# Fitting an antibody Fv to cytochrome b5

The binder covers a surface of cytochrome b5, from Lactobacillaceae, made largely of loops and the edges of helices. Charged side chains, exposed backbone and small hydrophobic patches lie side by side there.

Target: MSEKNLTLDELKKYNGQDGNPAYVAVDGVIYDVTNVEPWAGGKHHGHTAGGDMSEEITHAPHKKTVLPKLPVVGKLVK

Starting Fv: VH: QVQLVQSGAEVKKPGASVKVSCKASGYDFTLFAMHWVRQAPGQGLEWMGRIFISPASAKYAPRLQDRVTMTRDTSTSTVYMELSSLRSEDTAVYYCARDARPSVSPEWNLDYWGQGTTVTVSS VL: DVVMTQSPLSLPVTLGQPASISCKSSQSLVNGVGEIMLNWFQQRPGQSPRRLIYKVSDRDSGVPDRFSGSGSGTDFTLKISRVEAEDVGVYYCMQIKKDPWTFGQGTRLEIK

Co-folded model of the target and the binder:
Amino acid sequence: MSEKNLTLDELKKYNGQDGNPAYVAVDGVIYDVTNVEPWAGGKHHGHTAGGDMSEEITHAPHKKTVLPKLPVVGKLVK
Amino acid sequence: QVQLVQSGAEVKKPGASVKVSCKASGYDFTLFAMHWVRQAPGQGLEWMGRIFISPASAKYAPRLQDRVTMTRDTSTSTVYMELSSLRSEDTAVYYCARDARPSVSPEWNLDYWGQGTTVTVSS
Amino acid sequence: DVVMTQSPLSLPVTLGQPASISCKSSQSLVNGVGEIMLNWFQQRPGQSPRRLIYKVSDRDSGVPDRFSGSGSGTDFTLKISRVEAEDVGVYYCMQIKKDPWTFGQGTRLEIK
Repeated sequence: MSEKNLTLDELKKYNGQDGNPAYVAVDGVIYDVTNVEPWAGGKHHGHTAGGDMSEEITHAPHKKTVLPKLPVVGKLVK
Repeated sequence: QVQLVQSGAEVKKPGASVKVSCKASGYDFTLFAMHWVRQAPGQGLEWMGRIFISPASAKYAPRLQDRVTMTRDTSTSTVYMELSSLRSEDTAVYYCARDARPSVSPEWNLDYWGQGTTVTVSS
Repeated sequence: DVVMTQSPLSLPVTLGQPASISCKSSQSLVNGVGEIMLNWFQQRPGQSPRRLIYKVSDRDSGVPDRFSGSGSGTDFTLKISRVEAEDVGVYYCMQIKKDPWTFGQGTRLEIK
């Protein structure tokens, strides 16, 4: 398995729309959330997929307990 | 070893409902969506919809949306598909199939299928 | 809905000879990250469908290398280089880019 290291701009494409995978970054680690609702979403949920949700997850501790179970895609890079 | 085991065959009259179960084992049930696909005798495959497990969230094919409900029970690792207002054209084999997540890995959708459940609707 | 059209619908083949199955989609299956959202399934008589090929050309685990897939955007081909008796069955292409997911009509492969 190859790691996929993405910039924030590249990560935006992984938004769960039109057959795209859904990825989120948390604390520099990119996770695949394609099969995990509600993290896969459209414009109304855009900041939950295809973005860095490190800040948002501090307010959703139940989502933190899910992260270790999810596939790691790679790292968020500059 | 991933396994999807479905409930047994059903015979129903028009206007009734049927509820088919699919018990999953060999993987973390909450991390994969489950799809339902049916096949009328001598016919091709028709996608019916999918259910995300945690939290439960389902999306259905528009042609069936008014009659199909998909649910799950995480304590038994089981998904259910219920089809109401049955018609003779609903006679088919009904399959559950696991959604492999798109990722950097080569695993993709519908990688494991249940054995199928025959539903016969006859007057 | 995305319409998937297979040809031929019936394919009699002599053992050991090649087979080729066409699948065409009514719209592009390329997603926003450049992946092509087309799978092939095999259904042997009396059995559940089995995933054969994903992402147009990637063979699933345990699929013999005599099976190969190719294509782009809207036109796809499944090839079997040398047909064996165990290859009898119906082959389906399926798109997973857009809901509802849709299958081709199926191609029945038979030994002549």

Numbering is sequential along each chain. Binder residues carry VH or VL, and all others belong to the target. Every structure and binding outcome here comes from computation, and none is measured. Each variant is compared with the baseline, the best design so far.

## VH S103L

Does VH S103L give better affinity than the baseline has?

Result: No, predicted affinity is about equal. The CDR-H3 serine only brushes D32, and leucine finds no lasting partner, so its extra hydrophobic surface apparently goes unused. Serine stays.

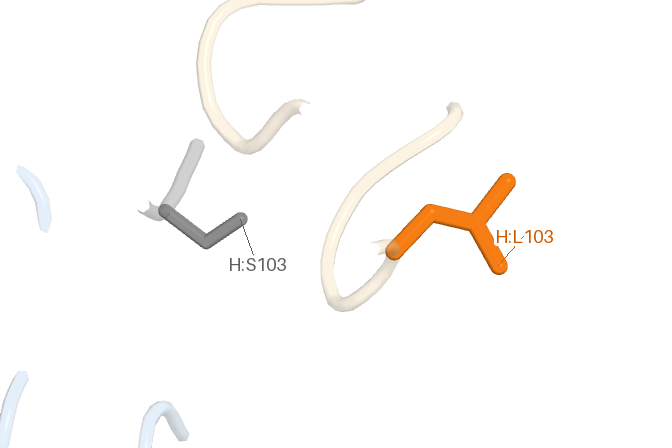
VH S103L, with no target residue near enough to draw; close-ups show old side chains in gray, new ones in orange and target residues in blue. Throughout, dashed lines are the polar contacts of just the one model drawn; a bond that most other predictions lack is treated as absent in the text.

## VH L31I/VH R101L/VL K97G

Suppose we swap in VH L31I/VH R101L/VL K97G. Is that an upgrade?

Result: No, a predicted downgrade. In the baseline, VH L31 rests on K69, VH R101 on D32 and P71, and VL K97 on D18. The variant cannot be placed reliably. Removing positive charges beside aspartates may hurt, but no single swap can be blamed.

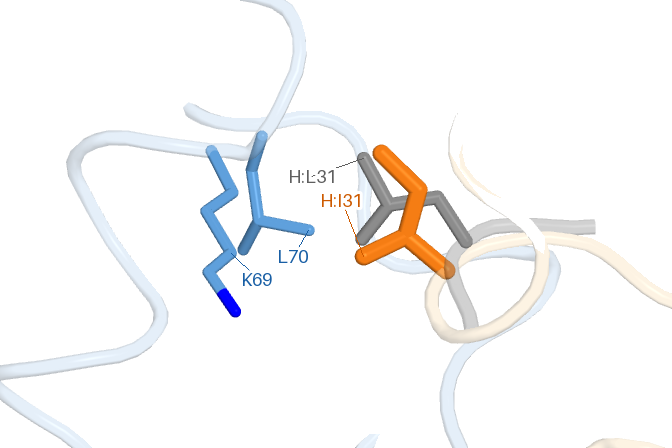
VH L31I laid onto the earlier pose, beside target K69 and L70.

## VH L31D/VL N31D

Could VH L31D/VL N31D tighten the binder's hold?

Result: No, it likely reduces binding in the model. VH L31 lies against K69, while VL N31 hydrogen-bonds to the G19 backbone. The new contacts are uncertain. Aspartate offers less hydrophobic surface than leucine and lacks asparagine's hydrogen-bond donor, and either loss could matter.

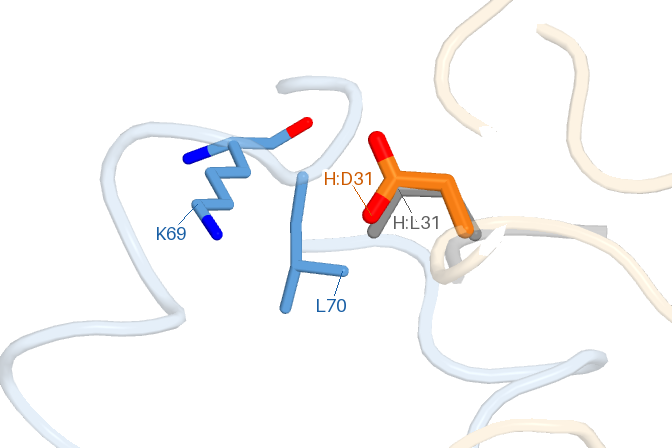
VH L31D laid onto the earlier pose, near target K69 and L70.

## VH V104I

Does VH V104I bring about stronger binding?

Result: No, computed binding roughly matches the baseline. This CDR-H3 valine touches V73, and isoleucine reaches P71 as well. The added contact brings no evident gain, so valine stays.

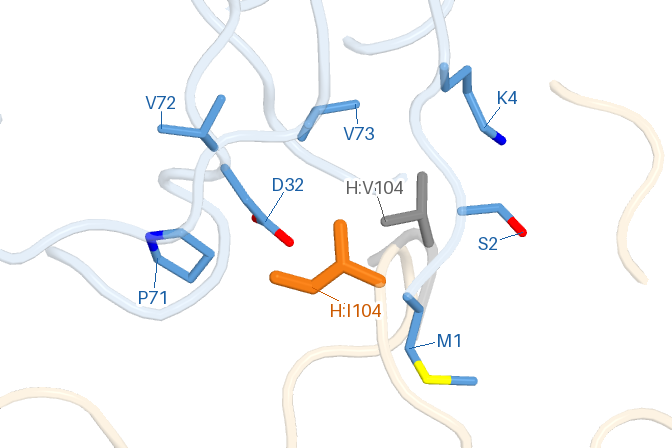
VH V104I among target residues including D32, P71, V72 and V73.

## VH D99G

In which direction does VH D99G push binding?

Result: Downward, by prediction. VH D99 makes a backbone hydrogen bond to N35, and with glycine no dependable pose emerges. Glycine keeps the backbone atoms, so the loss may reflect a role for the aspartate side chain in shaping CDR-H3.

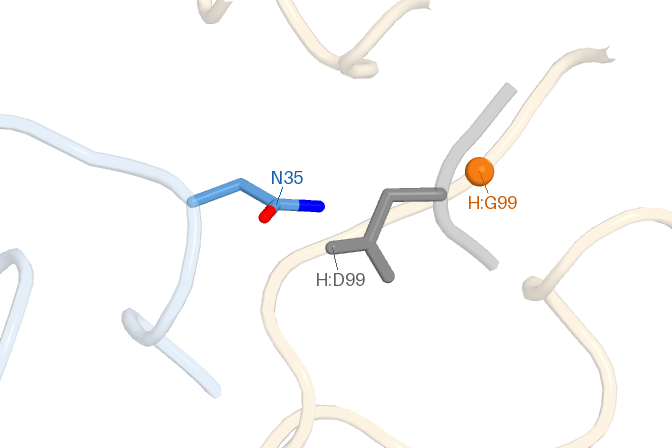
VH D99G beside target N35.

## VH D28S/VH D99L/VL N31T

Does VH D28S/VH D99L/VL N31T improve affinity?

Result: No, predicted affinity is poorer. VH D28 only grazes K69, but VH D99 and VL N31 hydrogen-bond to N35 and G19, respectively. Disturbing those bonds is a plausible cause, though the variant's placement is too uncertain to tell.

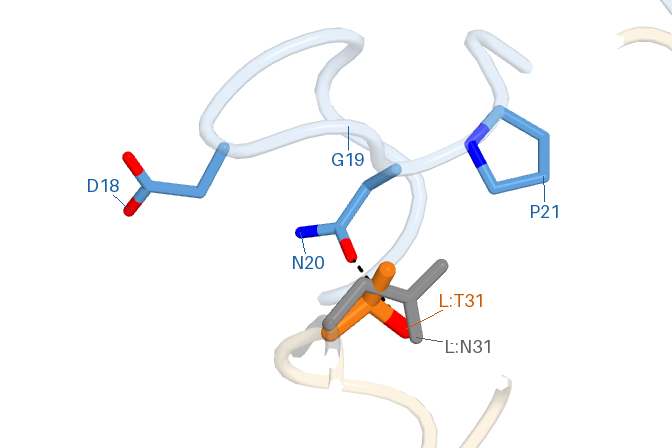
VL N31T beside target D18, G19, N20 and P21.

## VH L31M/VL I36T

Suppose we introduce VH L31M/VL I36T. Is that an upgrade?

Result: Yes, a predicted upgrade, and both swaps enter the baseline. Where the CDR-H1 leucine meets only K69, methionine lies across V66, K69 and L70. Its long, flexible side chain probably suits this patch of aliphatic carbon. VL position 36 has no lasting contact before or after, and VL M37 leaves G19. The contacts point to VH M31, but the swaps are not tested separately.

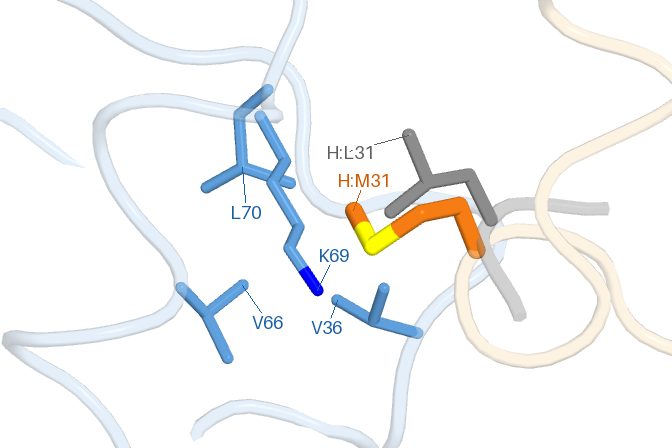
VH L31M with target V36, V66, K69 and L70.

## VH F52Q/VH V104L/VL N31H

Could VH F52Q/VH V104L/VL N31H boost binding?

Result: No, binding is expected to fall sharply. In the baseline, the VH F52 ring in CDR-H2 covers N35 through P38, VL N31 bonds to G19, and VH V104 only skims the target. The variant has no trustworthy pose, but losing the ring and the asparagine together could loosen both chains' grip.

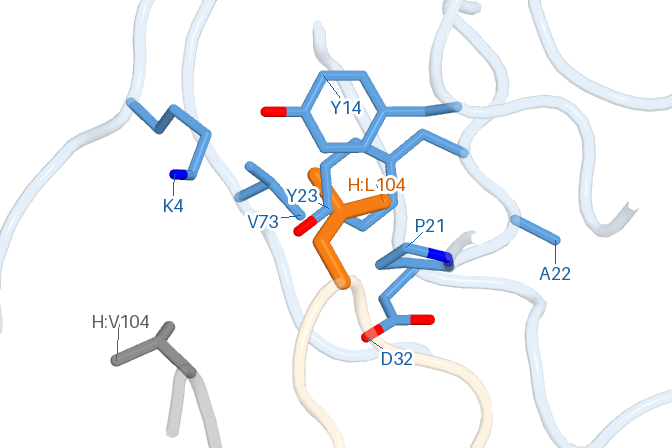
VH V104L laid onto the earlier pose, near target residues including Y14, P21, D32 and V73.

## VH L110M

Does VH L110M bring about stronger binding?

Result: Yes, modelled binding is far stronger, and the swap joins the baseline. Neither side chain holds a target contact. Elsewhere in CDR-H3, VH S105 and VH W108 gain contact with P71, while VH D99 loses its backbone bond to N35. VL K97 also leaves D18. The benefit seems indirect, perhaps through internal packing that resettles CDR-H3.

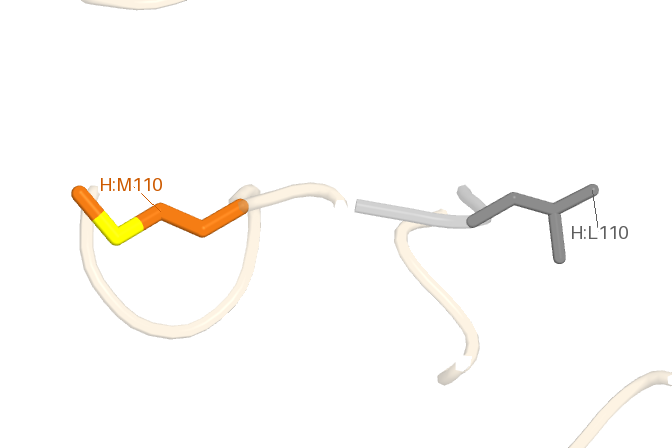
VH L110M, with the old binder laid onto the new pose and no target residue near enough to draw.

## VL D99S

Which way does VL D99S push binding?

Result: Steeply downward, by prediction. This CDR-L3 position has no stable target contact in either form. Yet VH S105 and VH W108 lose P71 and VH R101 loses T34, while VH P55 and VH S57 gain E37. The aspartate may support the neighboring CDR-H3.

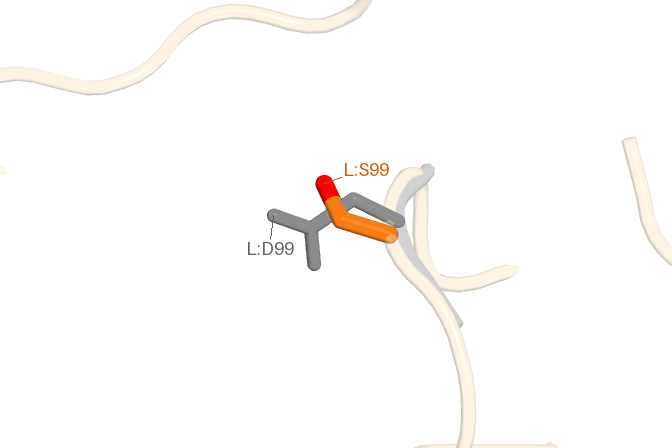
VL D99S, with no target residue near enough to draw.

## VH S57D/VH S105K/VL N31D

Does VH S57D/VH S105K/VL N31D give better affinity?

Result: No, predicted affinity is far poorer. VH S57 sits against P38, VH S105 against P71, and VL N31 against G19 and N20. The new arrangement is unresolved. All three neutral residues become charged, and shielding charges from water at these contacts is probably costly.

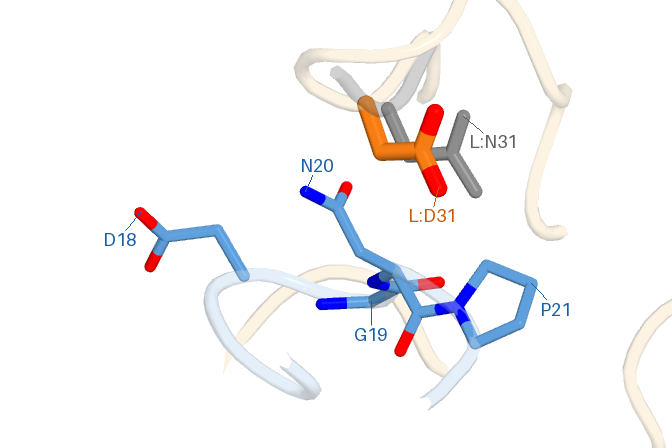
VL N31D laid onto the earlier pose, beside target D18 through P21.

## VH F32H/VH F52R/VH W108F

Suppose we swap in VH F32H/VH F52R/VH W108F. Is that an upgrade?

Result: No, a computed downgrade. VH R52 hydrogen-bonds to T34 and N35 but gives up the ring's contact with E37. VH F108 keeps none of tryptophan's packing with N35, L70 and P71, and VH H32 loses a faint touch on N35. The new polar bonds apparently cannot repay the lost aromatic packing.

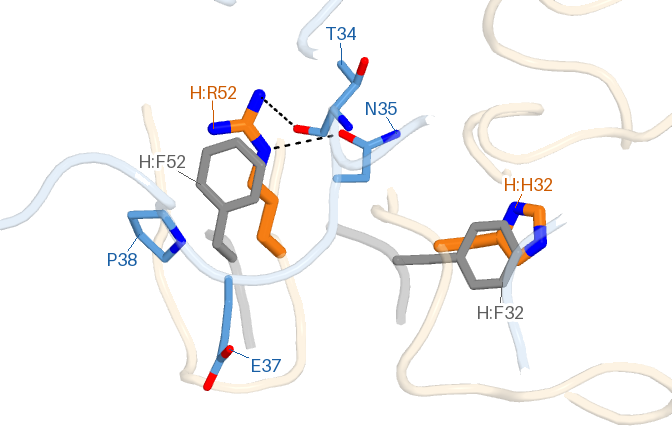
VH F52R and VH F32H with target T34, N35, E37 and P38.

## VL N31Y

Could VL N31Y strengthen the binder's grip?

Result: No, it is predicted to weaken it greatly. Asparagine bonds to the G19 backbone, whereas tyrosine bonds to the backbone of K13, N15, G16 and P21. The pose shifts, however: VL G32 loses its bond to N20, VL V33 leaves K13, and VH S105 leaves P71. The bulky ring seems to win its contacts at the expense of the overall fit.

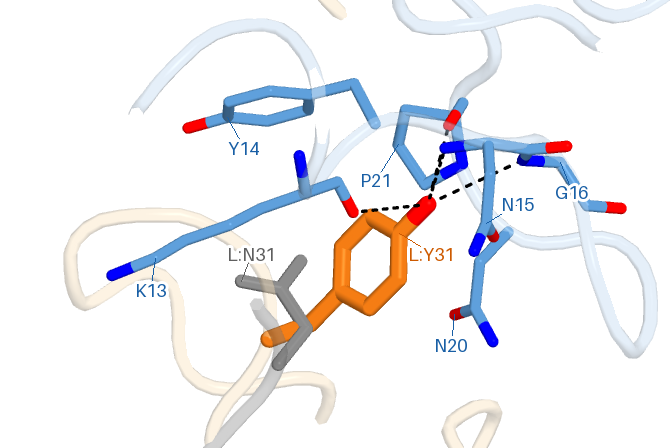
VL N31Y, with the old binder laid onto the new pose, near target K13 through G16, N20 and P21.

## VH M31E/VH F32I/VH D99P

Does VH M31E/VH F32I/VH D99P produce stronger binding?

Result: No, modelled binding weakens greatly. Glutamate keeps K69 but loses methionine's contacts with V36, V66 and L70. Proline loses the hydrogen bond and packing that VH D99 now makes with N35, although VH I32 settles against that residue. Either loss could drive the decline.

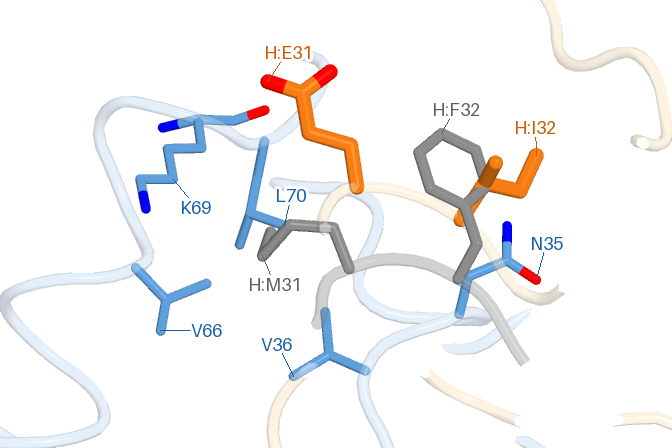
VH M31E and VH F32I with target N35, V36, V66, K69 and L70.

## VL K97V

In which direction does VL K97V move binding?

Result: Hardly anywhere; predicted binding stays about level. Both residues make the same backbone-to-backbone hydrogen bond with G19, which probably explains this CDR-L3 position's tolerance of valine. The baseline keeps lysine.

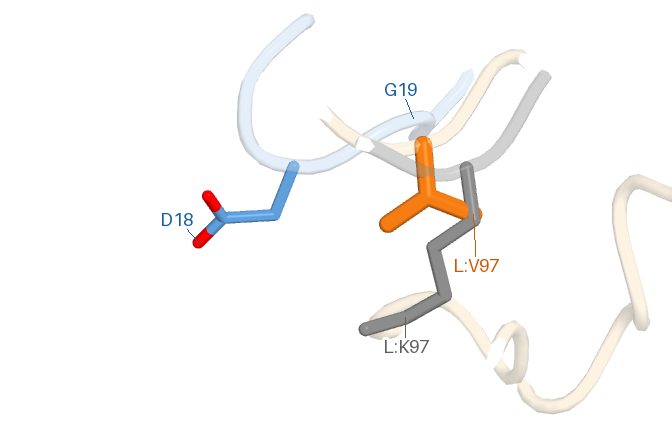
VL K97V beside target D18 and G19.

## VH W108Y/VL V33Y/VL E35I

Does VH W108Y/VL V33Y/VL E35I give better affinity?

Result: No, computed affinity is far poorer. In the baseline, VH W108 spans N35, L70 and P71, VL V33 nestles against K13, Y14 and P21, and VL E35 grazes P21. Without a credible pose for the variant, lost tryptophan packing and crowding in CDR-L1 remain guesses.

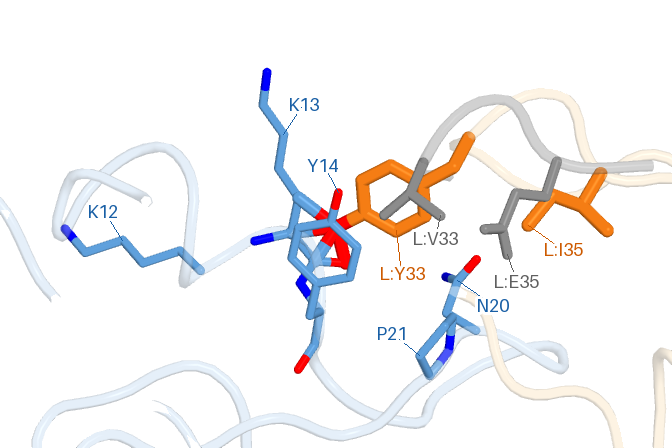
VL V33Y and VL E35I with target K12, K13, Y14, N20 and P21.

## VH I51F/VH S54D/VL V33P

Suppose we introduce VH I51F/VH S54D/VL V33P. Is that an upgrade?

Result: Yes, a predicted upgrade, and all three swaps are kept. VL P33 retains K13 and Y14 and trades P21 for N20. VH D54 just reaches W39, and VH position 51 still has no lasting contact. VH A33 gains a backbone bond to N35 and VL K97 regains D18, while VL N31 leaves N20. Proline may steady CDR-L1, but the credit belongs to the set.

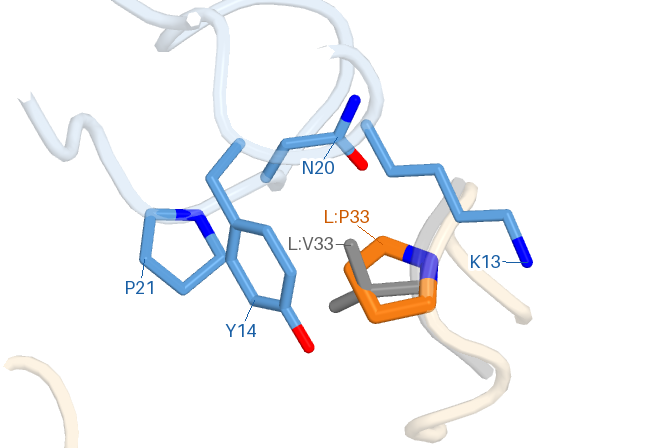
VL V33P with target K13, Y14, N20 and P21.

## VH F52R/VL I96N

Could VH F52R/VL I96N boost binding?

Result: No, binding is expected to drop sharply. Arginine keeps N35 and E37 and bonds to the T34 backbone, but loses P38. VL position 96 brushes G19 either way. VH D28 also loses its salt bridge to K69, VH M31 its contact with V66, and VH A33 its bond to N35, suggesting a disturbance that spreads into CDR-H1. Neither swap is kept.

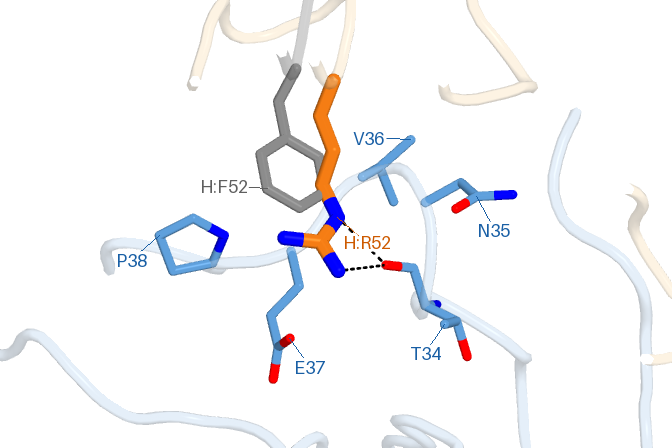
VH F52R beside target T34 through P38.

## What this target wants

The best design carries VH L31M/VH I51F/VH S54D/VH L110M/VL V33P/VL I36T and is predicted to bind far better than the start.

Final Fv: VH: QVQLVQSGAEVKKPGASVKVSCKASGYDFTMFAMHWVRQAPGQGLEWMGRFFIDPASAKYAPRLQDRVTMTRDTSTSTVYMELSSLRSEDTAVYYCARDARPSVSPEWNMDYWGQGTTVTVSS VL: DVVMTQSPLSLPVTLGQPASISCKSSQSLVNGPGETMLNWFQQRPGQSPRRLIYKVSDRDSGVPDRFSGSGSGTDFTLKISRVEAEDVGVYYCMQIKKDPWTFGQGTRLEIK

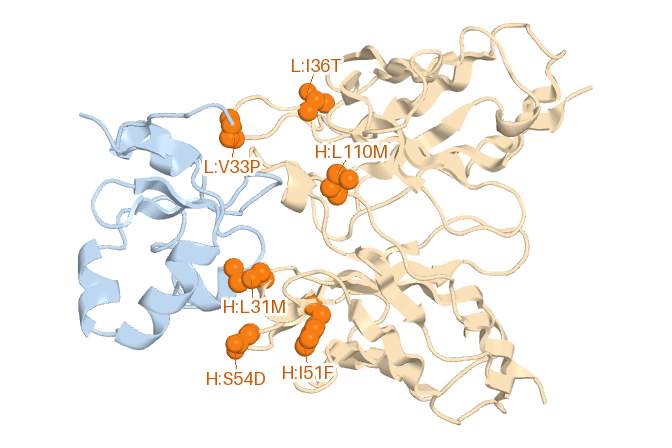
The final complex, with the target pale blue, the binder pale orange and the changed side chains as orange spheres.

In VH, the predictions favor broad packing: a flexible hydrophobic VH M31 across V36, V66, K69 and L70, an aromatic VH F52 over N35, E37 and P38, and a large VH W108 beside a small VH S105 on P71. VH A33 and VH D99 also engage N35, and VH D28 pairs with K69.

In VL, they favor compact residues that follow the target from K13 to N20: a neutral VL N31 bonded to G19, VL G32 bonded to N20, and VL P33 against K13 and Y14. VL K97 contributes its backbone, and VL K98 forms a salt bridge with D18. Away from direct contact, they favor VH M110 and VL D99, each supported by a single swap.

The predictions argue against tyrosine in place of VL N31 and against replacing VH D99. Less certainly, because those swaps come in groups, they also disfavor acidic residues at position 31 of either chain, polar replacements for VH F52 and smaller rings at VH W108. New hydrogen bonds do not appear to pay here when they cost the surrounding packing.